# A nanobody at the helix and strand surface of a PqqD family protein

A glutamate stood out on one helix of the target, a PqqD family protein from Bacillota, its negative charge set beside a stretch of hydrophobic side chains. The site took in that helix, part of a neighboring one and a short strand. Every structure and every change in binding described here was computed, not measured.

Target sequence: MKKYKKCLGASLFKHEADFVIIKGREVFKINEVGARIFELCNSNHDEEDIIAKLSNFYNTTDTSIESEIKAFIHELEKLNVIRKVG

Starting nanobody (VHH) sequence: QVQLVESGGGSVQAGGSLRLSCAASGSISSIYTMGWFRQAPGKEREGVAALSTTSGTAYYADSVKGRFTVSLDNAKNTVYLQMNSLKPEDTALYYCAAAEGLVFSPFEESEFDYWGQGTQVTVSA

Predicted starting complex, target first:
Amino acid sequence: MKKYKKCLGASLFKHEADFVIIKGREVFKINEVGARIFELCNSNHDEEDIIAKLSNFYNTTDTSIESEIKAFIHELEKLNVIRKVG
Amino acid sequence: QVQLVESGGGSVQAGGSLRLSCAASGSISSIYTMGWFRQAPGKEREGVAALSTTSGTAYYADSVKGRFTVSLDNAKNTVYLQMNSLKPEDTALYYCAAAEGLVFSPFEESEFDYWGQGTQVTVSA
């Protein structure tokens, strides 16, 4: 599967308890799990890699989190803050 | 501040249909997710459906998939919940909710910032 990277100009910031992705003038608030997904989009991980890493980090085999991760990656891609490479 | 006003609730026989509306007003430019939750008497509030206002991605709880459809009218800043093939177990107070950001867990209440007052749906056997 193709790997993901952050789009040019898209960056993650933490301010107090909030995480935000900023791209140009667009600001997208996200939670901590979403922030971890965005950070893993660094050209080294495909979707299955991201699912495996988060499942390991949270010590879970819950398949509902897998579907949430897939949907969130798709959302980030549709918003042009991440893209496939390779 | 964002205000959410639900409408369209009522009483219907099992197998019937209803369409709920949620009109959003105020500082809505940063609202990226709209959701529908419901609470039956004596139960915890649960997520039913959600919609990304930017991508159009829709999410459904397993219990309503194939029966309920969420949609958005951008011109009116209104999200709809079309409920078909209604069952008595769909009886609940239905709430509209909005989030100022992307949600990871679209049925997690804590990810939503604004809430409507709810509209009652009653489905008779």
């Amino acid at each position: 599967m193709k790997k993901y990277k952050k789009c040019l100009g898209a960056s993650l910031f933490k301010h107090e308890a909030d995480f935000v992705i900023i791209k140009g003038r667009e600001v997208f608030k996200i939670n901590e799990v979403g922030a971890r997904i965005f950070e893993l989009c660094n050209s080294n991980h495909d979707e299955e890699d991201i699912i495996a890493k988060l499942s390991n980090f949270y010590n879970t085999t819950d398949t509902s989190i897998e579907s949430e991760i897939k949907a969130f990656i798709h959302e980030l891609e549709k918003l042009n803050v991440i893209r496939k490479v390779g | 501040q964002v205000q959410l006003v639900e409408s369209g609730g009522g009483s219907v026989q099992a197998g019937g249909s209803l369409r709920l509306s949620c009109a959003a007003s105020g500082s809505i430019s940063s609202i990226y997710t709209m959701g529908w939750f419901r609470q039956a008497p004596g139960k915890e509030r649960e997520g039913v459906a959600a919609l990304s206002t930017t991508s159009g991605t829709a999410y459904y709880a397993d219990s309503v998939k194939g029966r309920f459809t969420v949609s958005l009218d951008n011109a009116k800043n209104t999200v709809y919940l079309q409920m078909n093939s209604l069952k008595p177990e769909d009886t609940a107070l239905y709430y509209c909710a909005a989030a100022e950001g992307l949600v990871f867990s679209p049925f997690e209440e804590s990810e939503f910032d604004y809430w409507g007052q709810g509209t009652q749906v009653t489905v008779s056997a």

Residues were numbered sequentially along each chain, not by an antibody scheme. The glutamate was target E75, which accepted hydrogen bonds from binder S52 and S55 in CDR2. In the binder's CDR3, L102 lay against target F28, I30, F72, E75 and L79, and its backbone paired with that of K29. Binder F104 sat among target V33, I37, I65, E68, I69 and F72. Each variant was built on and compared with the incumbent, the best design up to that point. Mutations always refer to the binder.

## The target strand and the CDR2 contacts

Y32R + T57S + G101Q greatly improved predicted binding and became the incumbent. In CDR1, R32 kept the tyrosine's packing on target F28 and added a hydrogen bond to the backbone of V27. S57 hydrogen-bonded to target E75 and K78, where threonine had only grazed the helix, and Q101 in CDR3 gained packing on target K29. Binder S55 lost its backbone hydrogen bond to K78. The new contacts plausibly outweighed that loss, though no single mutation could be credited.

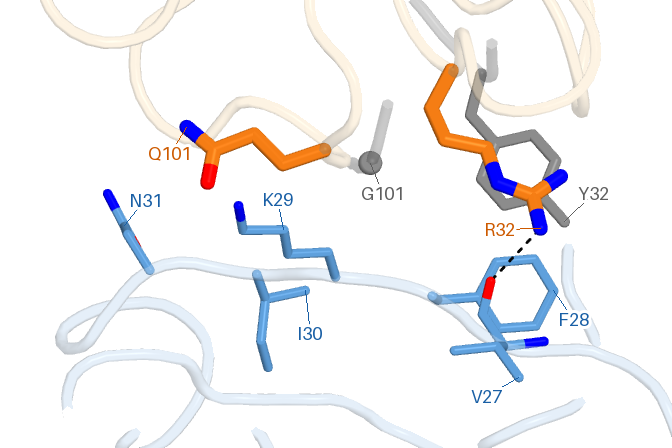
Y32R and G101Q beside target V27 to N31, with old side chains in gray, new ones in orange and target residues in blue. Throughout, dashed lines are the polar contacts of just the one model drawn; a bond that most other predictions lack is treated as absent in the text.

T54G + A58T + E108D left predicted binding essentially unchanged, and the incumbent stayed. Glycine gave up most of the packing of binder T54 on target L79, while positions 58 and 108 had no steady target contact before or after. The threonine's contact therefore seemed dispensable.

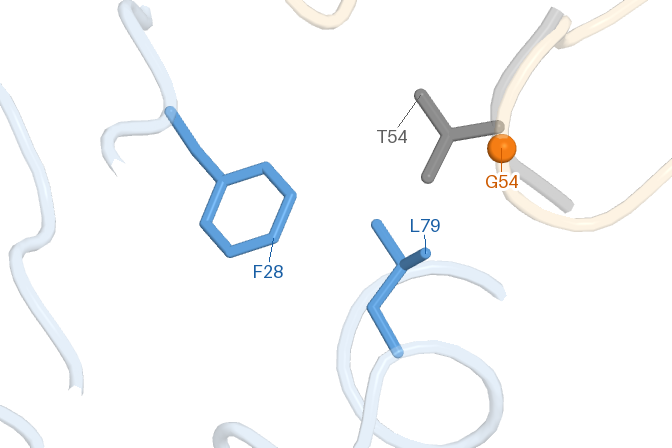
T54G with target F28 and L79.

S52D + S55D + L102I was predicted to impair binding severely. The model could not place this variant reliably, so its contacts were unknown. Both serines had hydrogen-bonded to target E75, and aspartates would replace those donors with like charges. Isoleucine, which branches next to the backbone, might also have fitted poorly where L102 met the target strand.

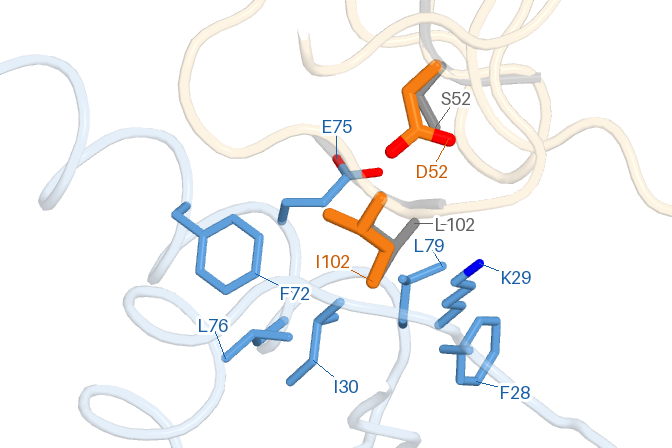
L102I and S52D near target F28, I30, F72, E75 and L79.

## CDR3 and the hydrophobic pocket

With E100Q + V103Y + F104L, predicted binding was sharply reduced, and no dependable pose emerged. Binder E100 and V103 had only brushed target K29 and F72, respectively, whereas F104 had filled the pocket between the helices. Leucine may have left that space underfilled, although the bulky tyrosine next door could also have disturbed the loop.

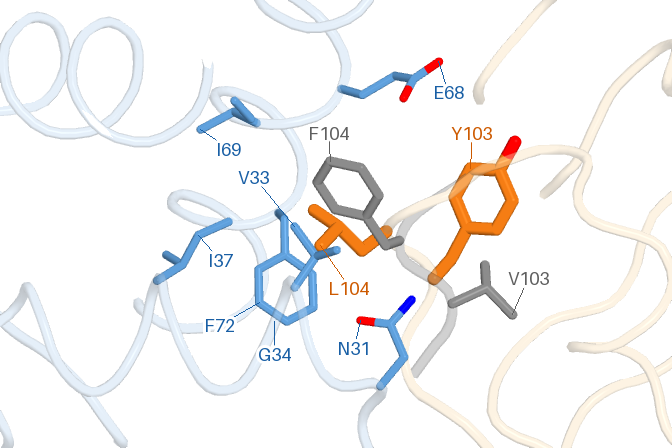
F104L and V103Y near target V33, I37, E68, I69 and F72.

T54S + Q101H + S105G also greatly reduced predicted binding. H101 packed on target K29 and I30, and binder E100 gained a salt bridge to K29. However, G105 lost the serine's hydrogen bond to target E68, S54 scarcely reached L79, and binder L102 and F104 lost contact with target F28 and I65, respectively. A flexible glycine beside F104 may have loosened the loop more than the new contacts could compensate.

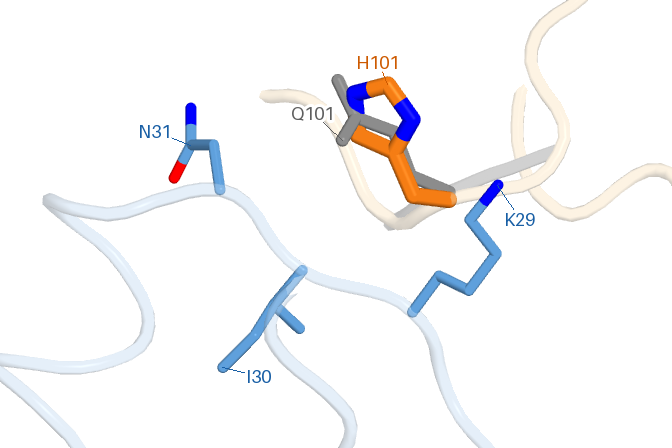
Q101H beside target K29, I30 and N31.

For S57K + Y59H + F104Y, predicted binding fell steeply and the pose was uncertain. Tyrosine would push a hydroxyl into the largely nonpolar pocket around binder F104. Lysine at 57 might attract target E75, but it would also approach the positive K78, and serine had bonded to both. Binder Y59 had made only glancing contact with the helix.

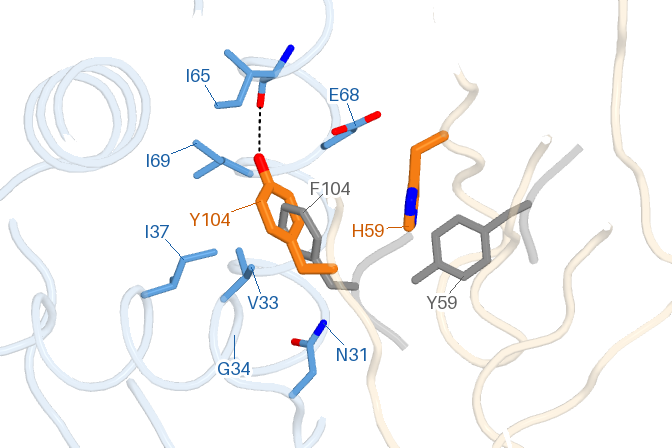
F104Y and Y59H, with target V33, I37, I65, E68 and I69 drawn.

V103P alone improved predicted binding and was carried forward. Valine had hardly touched target F72, whereas proline packed on E75. Binder T54 gained contact with target F28, and binder F104 gained N31 while losing I69. Proline restricts the backbone, so it may have steadied the turn between L102 and F104 as well as adding packing of its own.

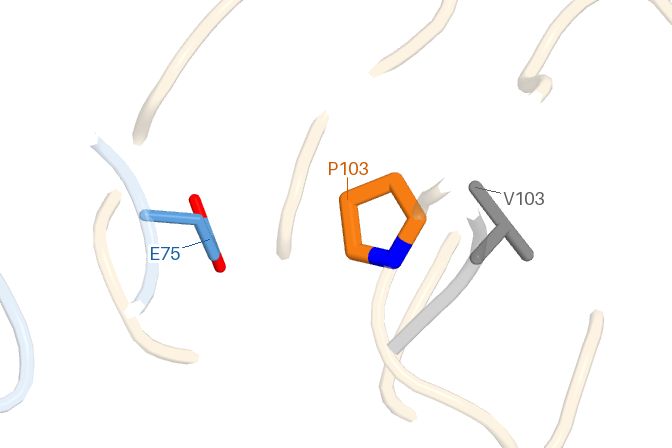
V103P beside target E75.

## Around target F28 and N31

R32Y + S52T + T54L was predicted to impair binding substantially. Y32 still hydrogen-bonded to the backbone of target V27, and T52 kept the bond to E75 while adding packing there. L54 retained target F28 but lost L79. Binder P103 lost its packing on E75, although F104 regained target I69. Larger CDR2 side chains may have shifted the loops, but these modest contact changes did not explain so large a drop.

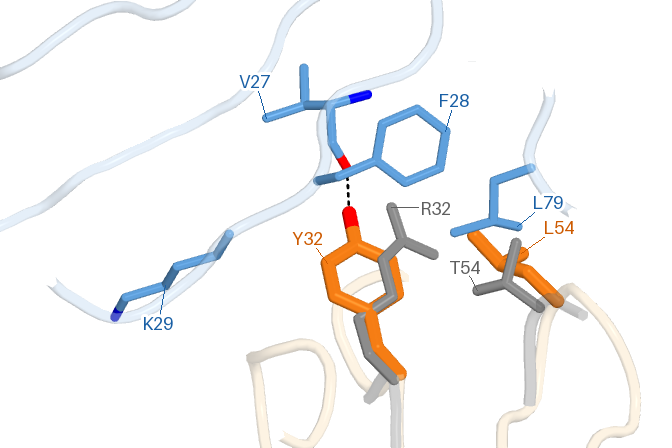
R32Y and T54L with target V27, F28, K29 and L79.

Predicted binding was much reduced by T54Y + F104H + E111N. Y54 extended its packing to target E26, binder L102 gained target F72, and N111 lost the glutamate's faint contact with N31. H104 hydrogen-bonded to target N31 and its backbone and packed on I30, N31 and F72, but no longer reached V33 or I37. Polar bonds at the rim were probably a poor exchange for hydrophobic burial.

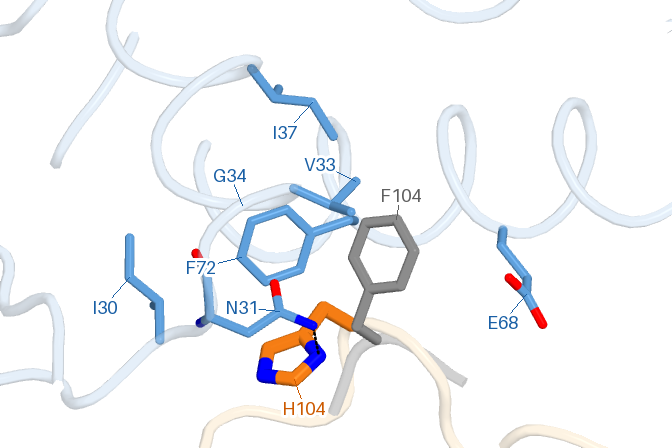
F104H among target I30, N31, V33, I37, E68 and F72.

E108D on its own left predicted binding about the same and was not adopted. Neither side chain at this CDR3 position made steady contact with the target, and the shortening preserved the charge, consistent with a position outside the interface.

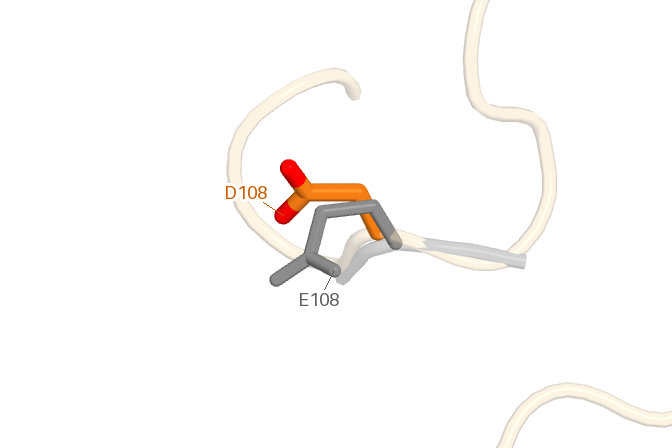
E108D, with no target residue near enough to be drawn.

## The helix bearing E68, E75 and K78

S52M + S55G + S57E greatly reduced predicted binding, leaving no trustworthy pose. All three serines had hydrogen-bonded to target E75, and S55 and S57 also engaged K78, the backbone bond from S55 being present again in this incumbent. Methionine and glycine offer no side-chain donor, and glutamate would probably repel E75, so the variant likely dismantled this polar cluster.

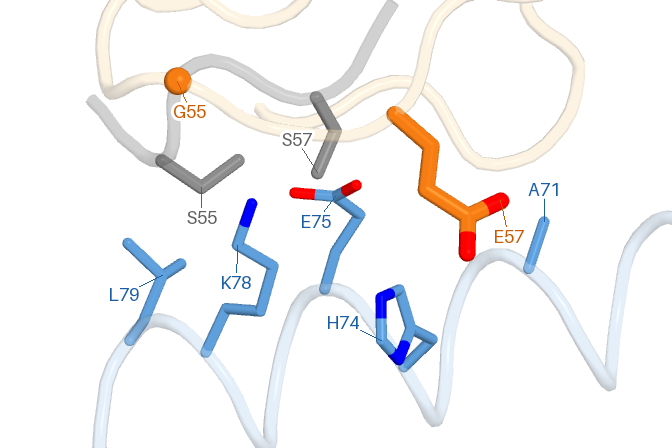
S57E and S55G near target A71, H74, E75, K78 and L79.

S55D + Y59L + E111D was predicted to impair binding heavily, and the complex could not be modelled with confidence. Binder Y59 had only skimmed target A71 and E75, as E111 had N31. Suspicion fell mainly on S55D, which again put a carboxylate where a hydroxyl had bonded to E75, though it was never tested alone.

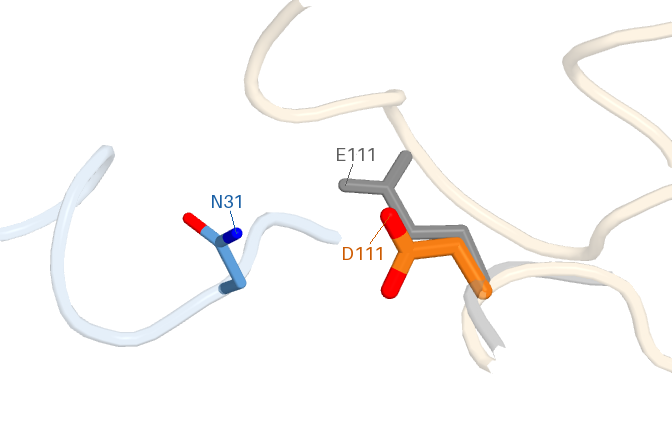
E111D beside target N31.

With S57D + F104H + S105D, predicted binding was far lower and the placement unreliable. Binder S57 had bonded to target E75 and K78, and S105 to target E68, so each aspartate risked facing a glutamate. Histidine would also have made the occupant of the hydrophobic pocket smaller and more polar.

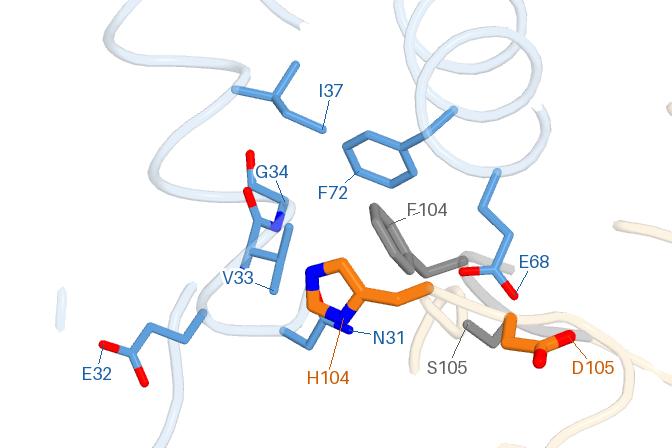
F104H and S105D near target N31, V33, I37, E68 and F72.

S57N + L102P + S105G sharply reduced predicted binding, again without a credible pose. Proline lacks an amide hydrogen and could have broken the backbone pairing of binder L102 with target K29, besides shrinking its packing on F28, I30 and L79. Glycine removed the hydroxyl that had bonded to target E68, and asparagine may have been too long to bridge E75 and K78 as S57 had.

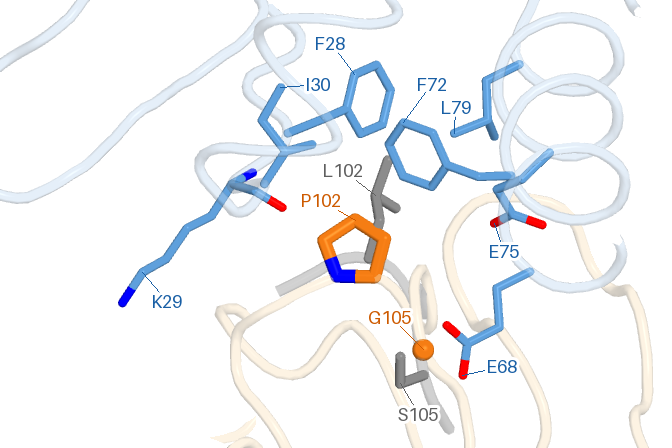
L102P and S105G near target F28, K29, I30, E68, F72 and L79.

A large reduction in predicted binding followed S55K + E100L + F104W, whose pose was also unresolved. Tryptophan may have been too big for the pocket that held phenylalanine. Lysine at 55 would trade a compact partner for target E75 for a long positive side chain beside K78. Binder E100 had had little contact with target K29 to lose.

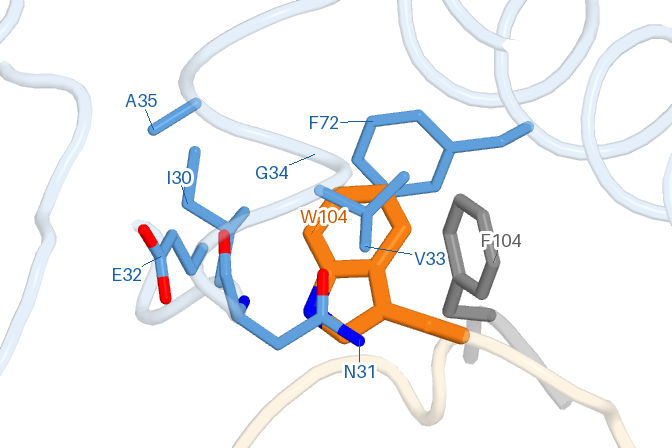
F104W near target I30, N31, V33, G34 and F72.

## CDR2 against E75 and L79

T54G + S55T + F112Y improved predicted binding and became the incumbent. T55 kept the hydrogen bond to target E75 and packed on E75, K78 and L79, though the backbone bond to K78 was lost. G54 gave up target F28 and most of its contact with L79, and CDR3 position 112 stayed clear of the target. Because T54G had appeared in a neutral variant, the added methyl of T55 was a plausible source of the gain, perhaps helped by room left by glycine. Neither effect was isolated.

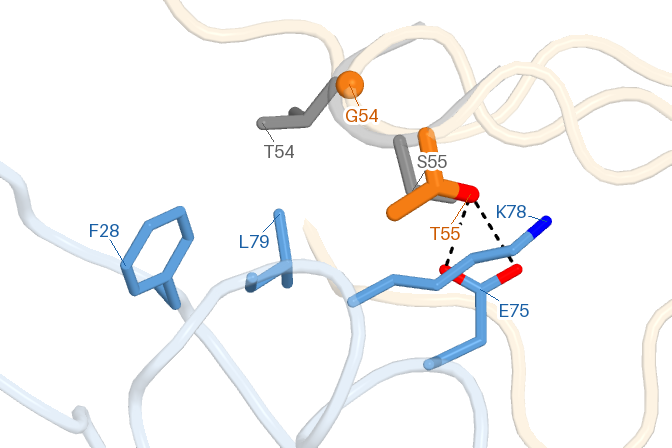
S55T and T54G with target F28, E75, K78 and L79.

S57W + Y59H + F104Q greatly reduced predicted binding and yielded no convincing pose. In the incumbent, binder Y59 now hydrogen-bonded to target E75 alongside S57, and F104 again reached target I65, E68 and I69. Tryptophan probably crowded the helix, histidine may have fallen short of E75, and glutamine offered the pocket a polar amide in place of a ring.

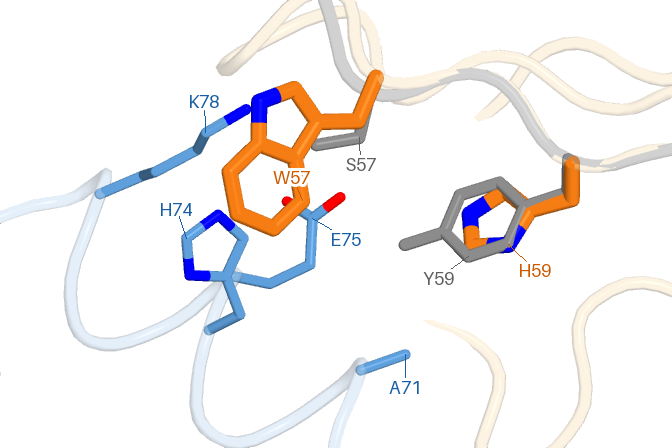
S57W and Y59H near target A71, H74, E75 and K78.

S52Y + T55S + E100D was predicted to impair binding markedly. Y52 packed on target A71, F72 and E75 but lost the serine's hydrogen bond. S55 still bonded to E75, without threonine's packing, and D100 remained marginal. Binder Y59 lost its bond to E75, L102 lost target F28, and P103 lost E75. New contacts from binder Y59, L102 and E111 to target A71, E75 and N31, respectively, suggested that the large ring had rearranged the interface at a net cost.

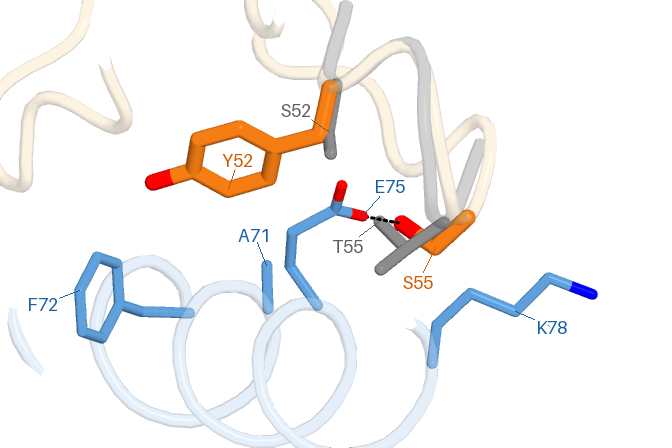
T55S and S52Y with target A71, F72, E75 and K78.

## What the predictions favored at this site

The best design carried Y32R + T54G + S55T + S57S's replacement of threonine (T57S) + G101Q + V103P + F112Y. Its modelled interface was confident, and predicted binding was greatly improved over the start.

Final sequence: QVQLVESGGGSVQAGGSLRLSCAASGSISSIRTMGWFRQAPGKEREGVAALSTGTGSAYYADSVKGRFTVSLDNAKNTVYLQMNSLKPEDTALYYCAAAEQLPFSPFEESEYDYWGQGTQVTVSA

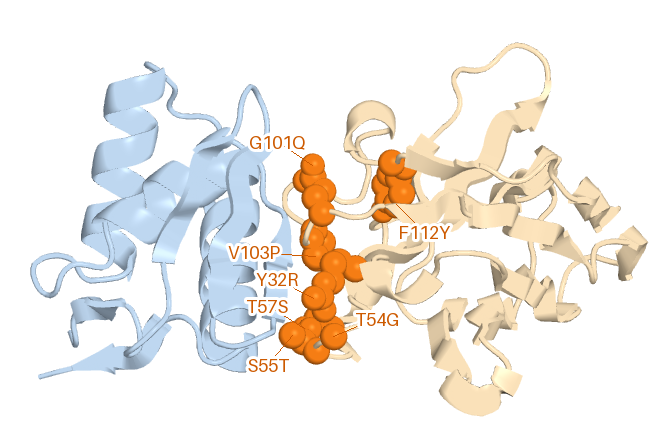
The final complex, with the target in pale blue, the binder in pale orange and side chains that differ from the start as orange spheres.

The predictions favored a hydrophobic CDR3 tip. Binder F104 filled the pocket lined by target V33, I37, I65, I69 and F72, and every variant with a smaller, larger or more polar residue there fared much worse, always in company with other mutations. L102 supplied both packing and backbone pairing with the target strand. Proline at 103 was the only improvement isolated by itself, and S105 provided a small hydrogen-bond donor for target E68.

Around target E75 and K78, the predictions favored neutral hydroxyls: compact ones at binder S52, T55 and S57, joined by the longer Y59. Along the strand, R32 reached the backbone of target V27 and Q101 packed on K29. Position 54 needed no side chain, and 108 accepted either acidic residue. The changes to avoid, as far as combined mutations could show, were acidic residues facing target E75 or E68, bulky or charged replacements in the CDR2 cluster, and loss of L102, F104 or S105.